Biochemist: The starting design is an antibody Fv against a KaiB domain-containing protein.

Target: MNDTTSEDPVPETDPDRDPNHYHLRLYVAGQTTKSLAAMTNLKRFCEEHLAGRYDIEVVDLMKNPQLAAGDQILAIPTLVRRLPSPLKRIIGDLSNTEKVLVGLDIRPRADQP

Starting design: VH: QVQLQESGPGLVKPSETLSLTCTVSWFSISGFDWHWVRQAPGKGLEWLGVIDYSGITVYNTPFTSRLTISVDTSKNQFSLKLSSVTAADTAVYYCARAAYRRFMHWGQGTLVTVSS VL: EIVLTQSPDFQSVTPKEKVTITCRASQSVFFMLHWYQQKPDQSPKLLIKHTDVLESGIPSRFSGSGSGTDFTLTINSLEAEDAATYYCQQGLEKPLTFGQGTKLEIK

This is the structural model for those sequences.
Amino acid sequence: MNDTTSEDPVPETDPDRDPNHYHLRLYVAGQTTKSLAAMTNLKRFCEEHLAGRYDIEVVDLMKNPQLAAGDQILAIPTLVRRLPSPLKRIIGDLSNTEKVLVGLDIRPRADQP
Amino acid sequence: QVQLQESGPGLVKPSETLSLTCTVSWFSISGFDWHWVRQAPGKGLEWLGVIDYSGITVYNTPFTSRLTISVDTSKNQFSLKLSSVTAADTAVYYCARAAYRRFMHWGQGTLVTVSS
Amino acid sequence: EIVLTQSPDFQSVTPKEKVTITCRASQSVFFMLHWYQQKPDQSPKLLIKHTDVLESGIPSRFSGSGSGTDFTLTINSLEAEDAATYYCQQGLEKPLTFGQGTKLEIK
């Protein structure tokens, strides 16, 4: 019925439609040692591995608890890849880069075989 | 490119309801966070509220009793209603798309004047 | 809520000068501080995200720095087209808030 999908008008360069553009949300609880480490590690990770193809939101659940509902946050800190679908989650301070790459199913930069 | 366009009456009488619609082009409204921001003449930017990807609304504290933000996915639009307006609500109103609380795309803005 | 205070409110500047605008938050926003440029009769435009990351298409003369509560926007060699009002904005918590703005004019 809708083979001419509503997606046709979306520009090809829209970063929200790019399967290599990552939309990340980091849930923290105040300024604990683990939360601060996770924030530092996340920004470093993104600049090293995802430069030019990421967006980050930081959510402090002490101030915005309603934002945890849809992402089923069970521990703090937790990193969620919201896009590309499906959701991926990593718990902890994000100190192990290889676990973060694997856990978020990060594709290599540029086209690959 | 994604485009946002505000529409609605440019003049509203005091005590009435200001009603604006933001039409989103080249992009589906589903799954994203949609905001209203306003700017009184000669003044700075003031965040009014958001409807998020899950349909939850959050309003800035001064507006919690007067503001309603809603989405109509069938028309690819989201809307603002601000009740009981006064001259202090005279401003340019912007709709905006945020990526994680950062405003990536803005409408061109529409001036709403509250006057008798 | 988090109040952002910019300094200065206004600055008259000569082309090629280095310009510095500051933004102070009433409580830590970590790195969730963004900068916007607004030219007269135009919508705001995102310049810098996450304290120091330039948005695509923004000239390299713009840079950001800081952390926690103290942030700086720098224009290293001002161009005439940079005459505008600049706003900082925190993205940590709702309500989202903006600084009061810093207007730059060219002498």
């Amino acid at each position: 019925m809708n083979d001419t999908t509503s997606e046709d008008p979306v520009p090809e360069t829209d970063p929200d439609r790019d399967p290599n553009h990552y939309h990340l949300r980091l849930y923290v609880a105040g300024q604990t040692t683990k939360s601060l480490a996770a924030m530092t590690n996340l920004k470093r990770f993104c600049e090293e591995h995802l430069a030019g193809r990421y967006d980050i939101e930081v959510v402090d659940l002490m101030k915005n608890p309603q934002l945890a509902a849809g992402d089923q946050i069970l521990a703090i800190p937790t990193l969620v890849r919201r896009l590309p679908s499906p959701l991926k989650r990593i718990i902890g301070d994000l100190s192990n880069t290889e676990k973060v790459l694997v856990g978020l199913d990060i594709r290599p930069r540029a086209d690959q075989p | 490119q994604v485009q946002l366009q505000e529409s609605g009456p440019g003049l509203v009488k005091p005590s009435e309801t200001l009603s604006l619609t933001c039409t989103v082009s080249w992009f589906s409204i589903s799954g994203f966070d949609w905001h209203w921001v306003r700017q009184a003449p000669g003044k700075g930017l003031e965040w009014l509220g958001v409807i998020d990807y899950s349909g939850i609304t959050v309003y800035n504290t001064p507006f919690t009793s007067r503001l309603t933000i809603s989405v109509d996915t069938s028309k690819n639009q989201f809307s603002l209603k601000l009740s009981s307006v006064t001259a202090a609500d005279t401003a340019v109103y912007y709709c905006a798309r945020a990526a994680y609380r950062r405003f990536m795309h803005w409408g061109q803005g529409t001036l709403v004047t509250v006057s008798s | 809520e988090i109040v952002l205070t910019q300094s200065p409110d206004f600055q008259s500047v000569t082309p090629k000068e280095k310009v510095t605008i500051t933004c102070r938050a009433s409580q830590s926003v970590f790195f969730m501080l963004h900068w916007y440029q607004q030219k007269p009769d135009q919508s705001p435009k995102l310049l810098i995200k996450h304290t120091d990351v330039l948005e695509s298409g923004i000239p390299s003369r713009f840079s950001g720095s800081g952390s926690g509560t103290d942030f700086t926007l720098t224009i290293n060699s001002l161009e005439a087209e940079d005459a505008a009002t600049y706003y900082c904005q925190q993205g940590l918590e709702k309500p989202l808030t903006f600084g009061q703005g810093t207007k730059l004019e060219i002498k």

How does it sit?

Structural biologist: The structures and outcomes are all computed and would need confirming by experiment. Numbering is sequential along each chain; binder residues carry VH or VL, and the rest are the target's. VH Tyr100 lies against His23 and the Asp55 to Glu57 strand, while VH Arg101 and VH Arg102 form salt bridges with Glu57 and Asp55, respectively. VL Phe30 and VL Phe31 cover the helix around Met39.

Biochemist: Does VH Y100D compromise predicted binding relative to the start?

Structural biologist: No, it roughly matches the start, which remains the running best. Aspartate gives up the ring's contacts with His23 and Ile56 and sits near acidic Asp55 and Glu57, but a salt bridge to Arg82 may compensate.

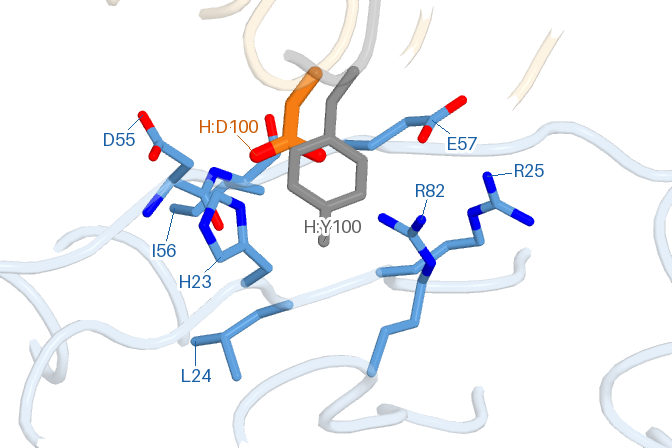
VH Y100D, old side chain gray and new orange, with target residues including Asp55, Glu57 and Arg82 in blue. Each close-up shows one of several predicted models, with close polar atoms joined by dashes; the discussion ignores those that don't recur across predictions.

Biochemist: Would VH R101K with VL M32R be expected to mature affinity?

Structural biologist: No, predicted affinity erodes sharply. The original residues pair with Glu57 and touch Val58, respectively. A charge beside hydrophobic Val58 may be costly, but this design cannot be placed reliably, and neither substitution is isolated.

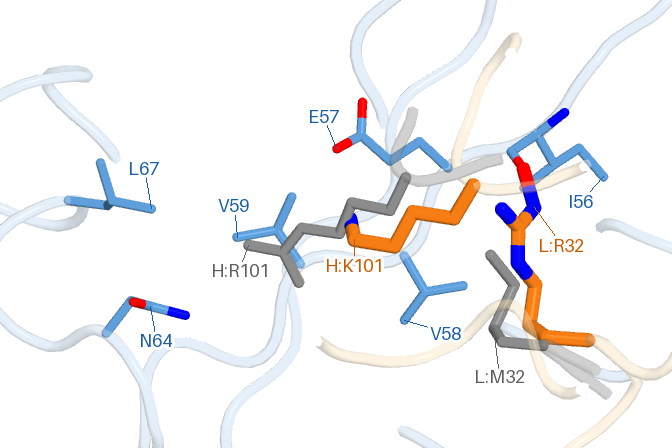
VL M32R and VH R101K with target Ile56, Glu57 and Val58.

Biochemist: If built, would VH Y100H with VL H50K beat the running best?

Structural biologist: Probably not; it is predicted to fall short. The substitutions replace both rings that touch Ile56, including VL His50, which hydrogen-bonds to its backbone. The new arrangement is too uncertain to interpret.

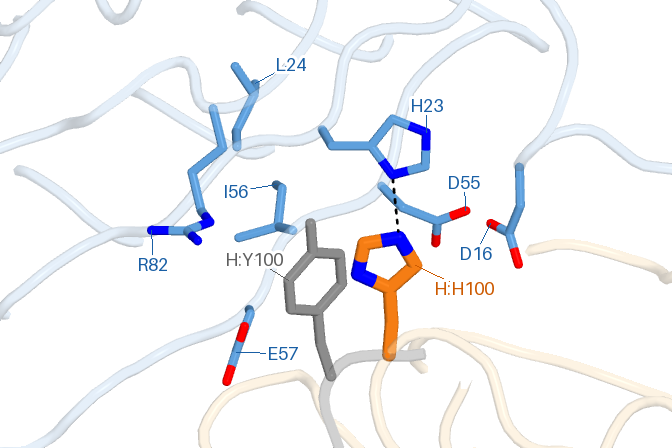
VH Y100H with target His23, Asp55 and Glu57.

Biochemist: Should VH Y100P with VL G91A bind worse in the predictions?

Structural biologist: No, it should bind better, and both carry forward. Proline keeps contact with Asp55, Ile56 and Glu57 but leaves His23, while VL position 91 has no lasting target contact either way. Either substitution might stiffen its loop.

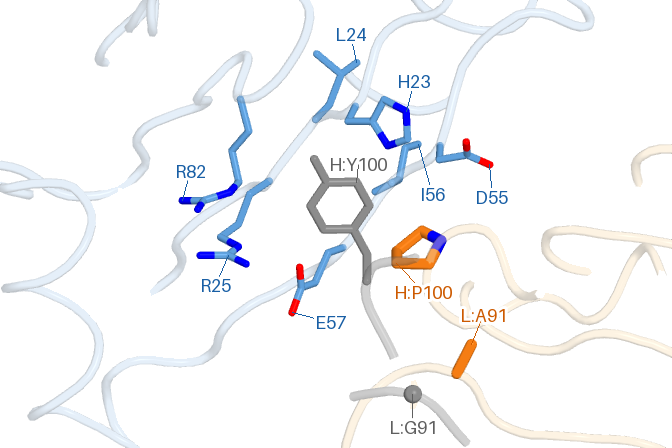
VH Y100P and VL G91A with target Asp55, Ile56 and Glu57.

Biochemist: Does VH F32N with VL V53T gain or lose affinity?

Structural biologist: It loses predicted affinity. VH Phe32's glancing contacts with Pro15 and Asp16 disappear, and VL Thr53 only brushes Lys43 and Glu47, where valine rests against Glu47. The binder also shifts, so the cause is hard to assign.

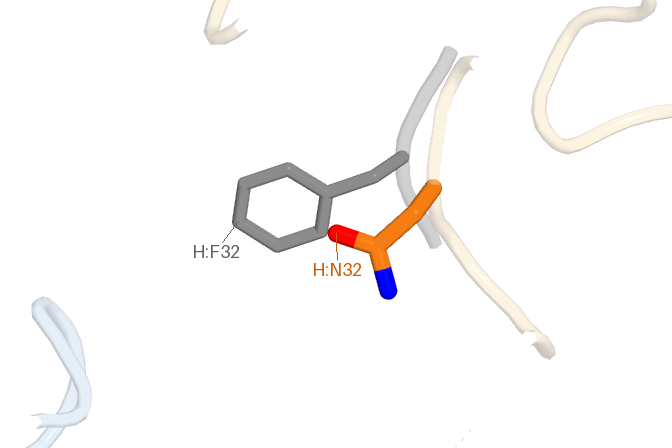
VH F32N, with the old binder laid onto the new pose and no target residue close enough to draw.

Biochemist: If we swap in VH F103N, does the binder hold on differently?

Structural biologist: Yes, it is predicted to hold better and becomes the running best. Neither side chain steadily touches the target, so the effect seems indirect. The binder repositions: VH Ser30 and VH Phe32 reach Arg17, and VH Asp33 pairs with Arg25, while VH Arg101 releases Glu57.

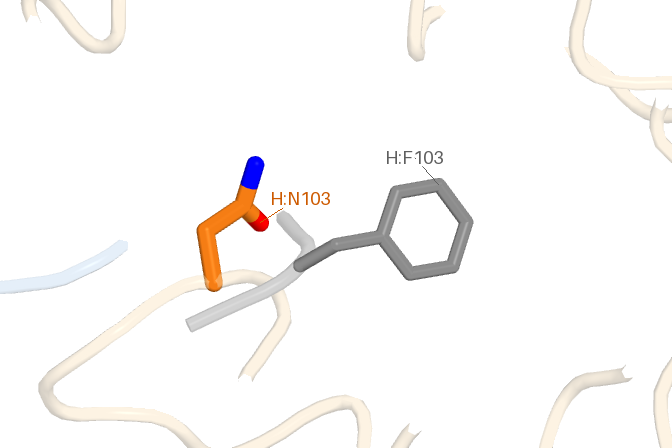
VH F103N, with the old binder overlaid on the new pose and no target residue within drawing range.

Biochemist: Does VH W26G with VH V58G compromise modelled binding?

Structural biologist: Yes, severely. Tryptophan's contact with Pro11 and valine's with Leu67 both vanish, as does VH Arg97's salt bridge to Asp14. The glycines remove hydrophobic surface and may loosen the backbone.

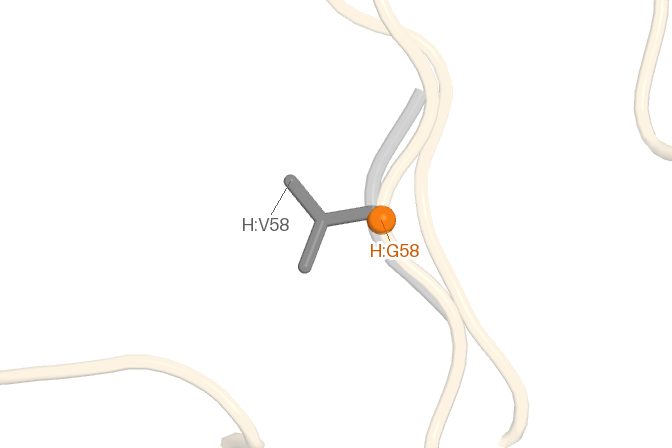
VH V58G, with the old binder superimposed on the new pose and no target residue near enough to show.

Biochemist: Would VH S54N with VH I56H count as affinity-maturing?

Structural biologist: No, computed affinity drops. Asparagine adds a hydrogen bond to Asp71, but histidine keeps only Leu67 from isoleucine's contacts with Gln66, Leu67 and Ala69. The poorer fit against that helix may outweigh the new bond.

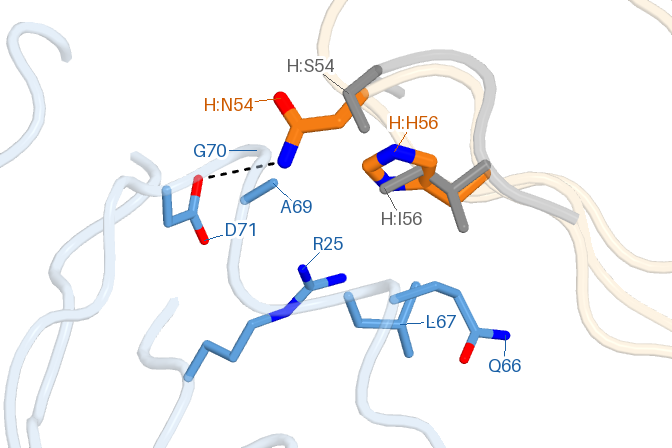
VH I56H and VH S54N with target Gln66, Leu67 and Asp71.

Biochemist: Would a VL H50E design outdo the running best?

Structural biologist: Probably not; it is predicted to fall far short. Histidine lies against Asp55 and hydrogen-bonds to the Ile56 backbone. Asp55 could repel glutamate, though there is no dependable structure to confirm that.

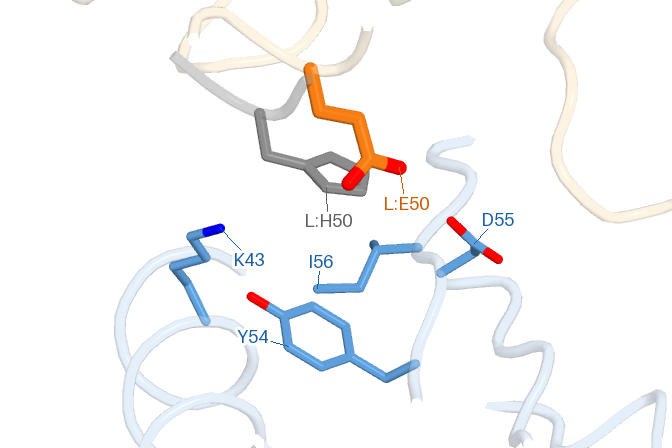
VL H50E with target Lys43, Tyr54, Asp55 and Ile56.

Biochemist: In deciding what to keep, should we expect VH W26G alone to bind worse?

Structural biologist: No, it is predicted to be about the same, and is not kept. Losing the Pro11 contact and VH Ser30's bond to Arg17 seems cheap. That points to VH V58G, alone or in combination, as the problem in the earlier pair.

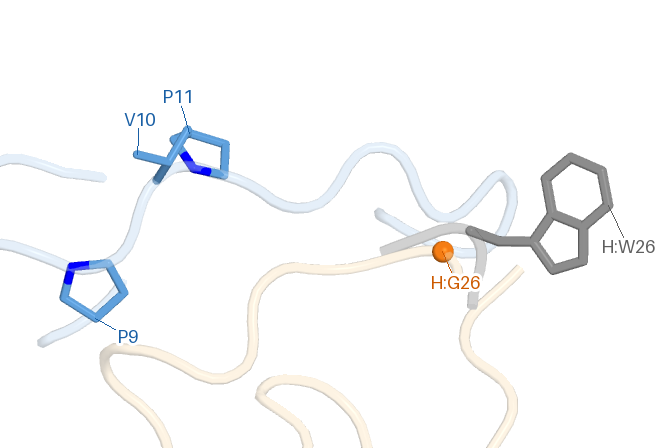
VH W26G with target Pro9, Val10 and Pro11.

Biochemist: Is affinity gained or lost with VH R101K plus VL F30L?

Structural biologist: Neither; predicted affinity is conserved, and the running best stands. Lysine trades arginine's Asp18 salt bridge for contacts with His21 and Asp55. Leucine loses Gln31 but still covers Leu36 and Met39. This tolerance casts suspicion on VL M32R earlier, although the background differs.

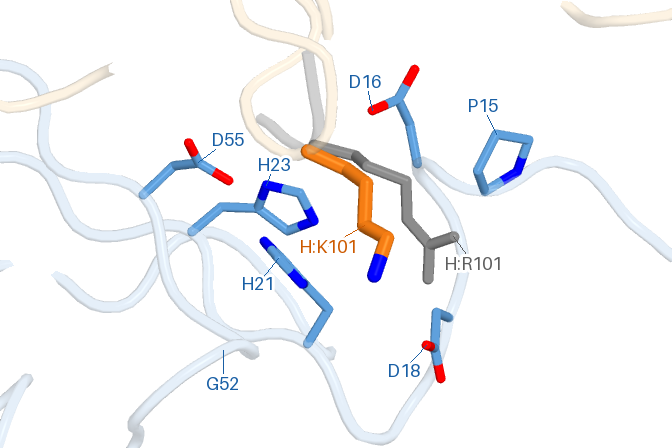
VH R101K with target Asp16, Asp18, His21 and Asp55.

Biochemist: With VH S30P and VL E93Y swapped in, does the hold change?

Structural biologist: Yes, the modelled hold weakens. Proline loses serine's backbone hydrogen bond to Arg17. Tyrosine removes a negative charge beside Asp60, stays against Lys63 and bonds to Gln31. That looks favorable, so proline may be responsible, but it is not isolated.

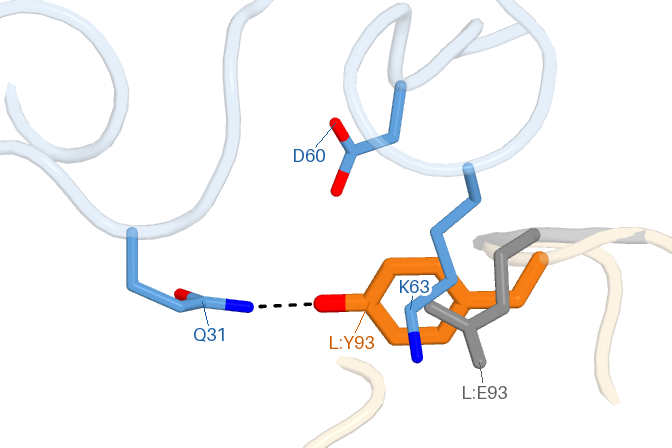
VL E93Y with target Gln31, Asp60 and Lys63.

Biochemist: Does VH W26L compromise predicted binding?

Structural biologist: No, it about matches the running best, which stays. Leucine loses tryptophan's Pro11 contact, again suggesting that this contact is dispensable.

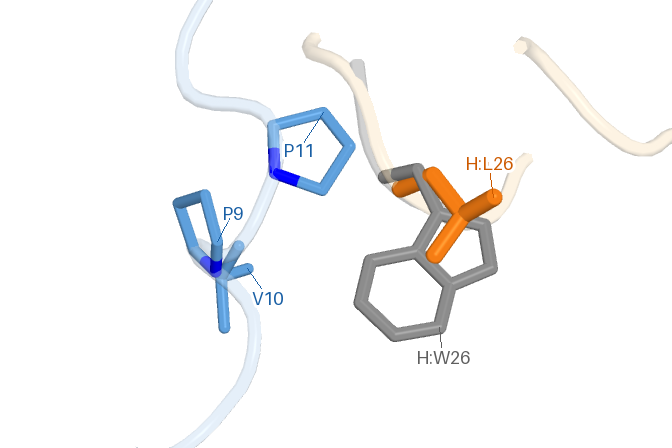
VH W26L with target Pro9, Val10 and Pro11.

Biochemist: Would VH F27M with VH T57K mature affinity?

Structural biologist: No, computed affinity stays flat, and neither is kept. Methionine gives up the ring's contacts with Thr13 and Asp14, while lysine, like threonine, only grazes Gln66. A new contact between VH Tyr53 and Gly70 may offset the loss.

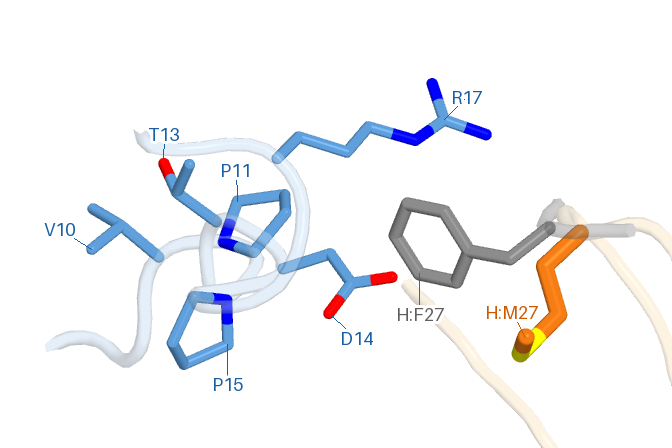
VH F27M with target Thr13, Asp14 and Pro15.

Biochemist: Assuming VH Y53R were built, would it beat the running best?

Structural biologist: Probably not; the prediction is far worse. Tyrosine hydrogen-bonds to Asp71 and leans on Arg82, whereas arginine pairs with Asp16 instead. A neutral polar ring plausibly suits the space beside Arg82 better than another positive charge.

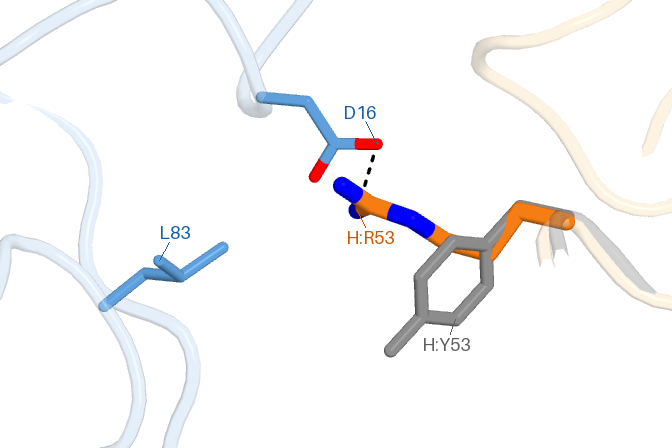
VH Y53R with target Asp16 and Leu83, the old binder laid onto the new pose.

Biochemist: Should we expect VH R101V with VH R102S to bind worse?

Structural biologist: No, it is predicted to bind better, and both carry forward. Valine gives up arginine's contacts with Pro15, Asp16 and Asp18, but serine, replacing an arginine that merely skims Asp16, hydrogen-bonds to Asp55. VH Asn103 now bonds to Asp16, and VH Pro100 regains Glu57. Smaller side chains may let the loop settle, though the credit cannot be divided.

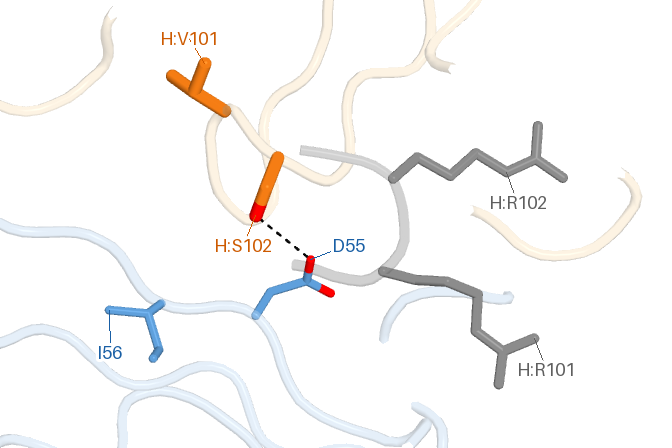
VH R101V and VH R102S with target Asp55 and Ile56, the old binder laid onto the new pose.

Biochemist: Does VL K94D gain or lose affinity?

Structural biologist: It loses predicted affinity. Lysine's salt bridge with Glu57 gives way to a hydrogen bond with Asn64, probably a poor exchange beside an acidic strand.

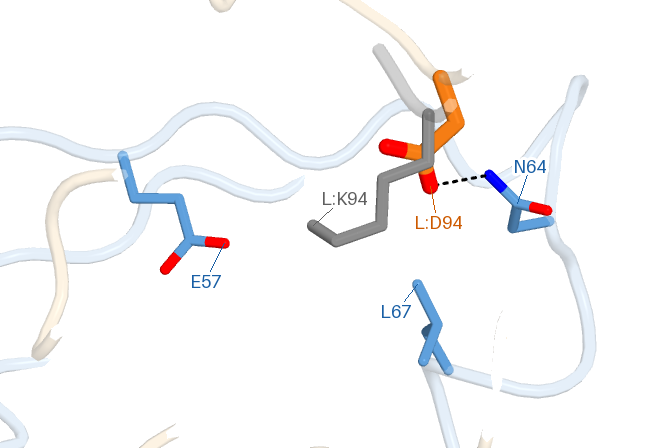
VL K94D with target Glu57, Asn64 and Leu67.

Biochemist: If we swap in VH V58Y and VH P100L, does the binder hold differently?

Structural biologist: Yes, its predicted hold is much weaker. Tyrosine meets Gln66 where valine meets Leu67, and leucine keeps His23 but exchanges proline's Asp55 and Glu57 contacts for Arg82. VH Ile56 also leaves the helix, and VH Ser102 loses Asp55. Extra bulk at either site may disturb the fit.

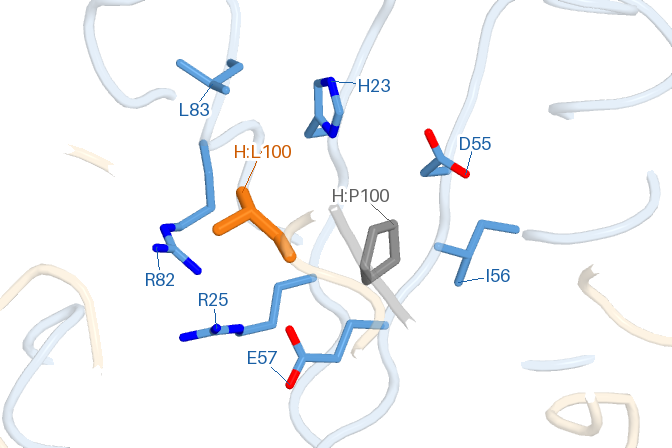
VH P100L with target His23, Asp55, Glu57 and Arg82.

Biochemist: Which design comes out best overall?

Structural biologist: The one combining VH Y100P, R101V, R102S and F103N with VL G91A. It is predicted to bind far better than the start, with a confidently modelled interface.

Final design: VH: QVQLQESGPGLVKPSETLSLTCTVSWFSISGFDWHWVRQAPGKGLEWLGVIDYSGITVYNTPFTSRLTISVDTSKNQFSLKLSSVTAADTAVYYCARAAPVSNMHWGQGTLVTVSS VL: EIVLTQSPDFQSVTPKEKVTITCRASQSVFFMLHWYQQKPDQSPKLLIKHTDVLESGIPSRFSGSGSGTDFTLTINSLEAEDAATYYCQQALEKPLTFGQGTKLEIK

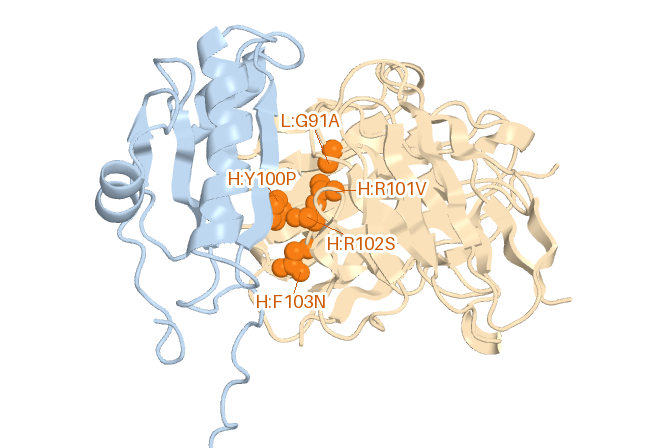
The final complex, target pale blue and binder pale orange, with side chains that differ from the start as orange spheres.

Biochemist: What does this target want from a binder?

Structural biologist: The predictions favor a compact third VH loop, with VH Pro100 against the acidic strand and small polar VH Ser102 and VH Asn103 bonding to Asp55 and Asp16. Charges fit where they have partners: VL Lys94 with Glu57, VH Arg97 with Asp14 and Asp16, and VH Asp33 with Arg25 and Arg82.

They also favor hydrogen-bonding rings at VH Tyr53 and VL His50, branched hydrophobic VH Ile56 and VH Val58 against Leu67, and nonpolar VL positions 30 to 32 over Met39, Ile56 and Val58 of the target. VH position 26 is tolerant. They disfavor acids at VL positions 50 and 94, arginine at VH position 53 and, less certainly, arginine at VL position 32 or glycine or tyrosine at VH position 58.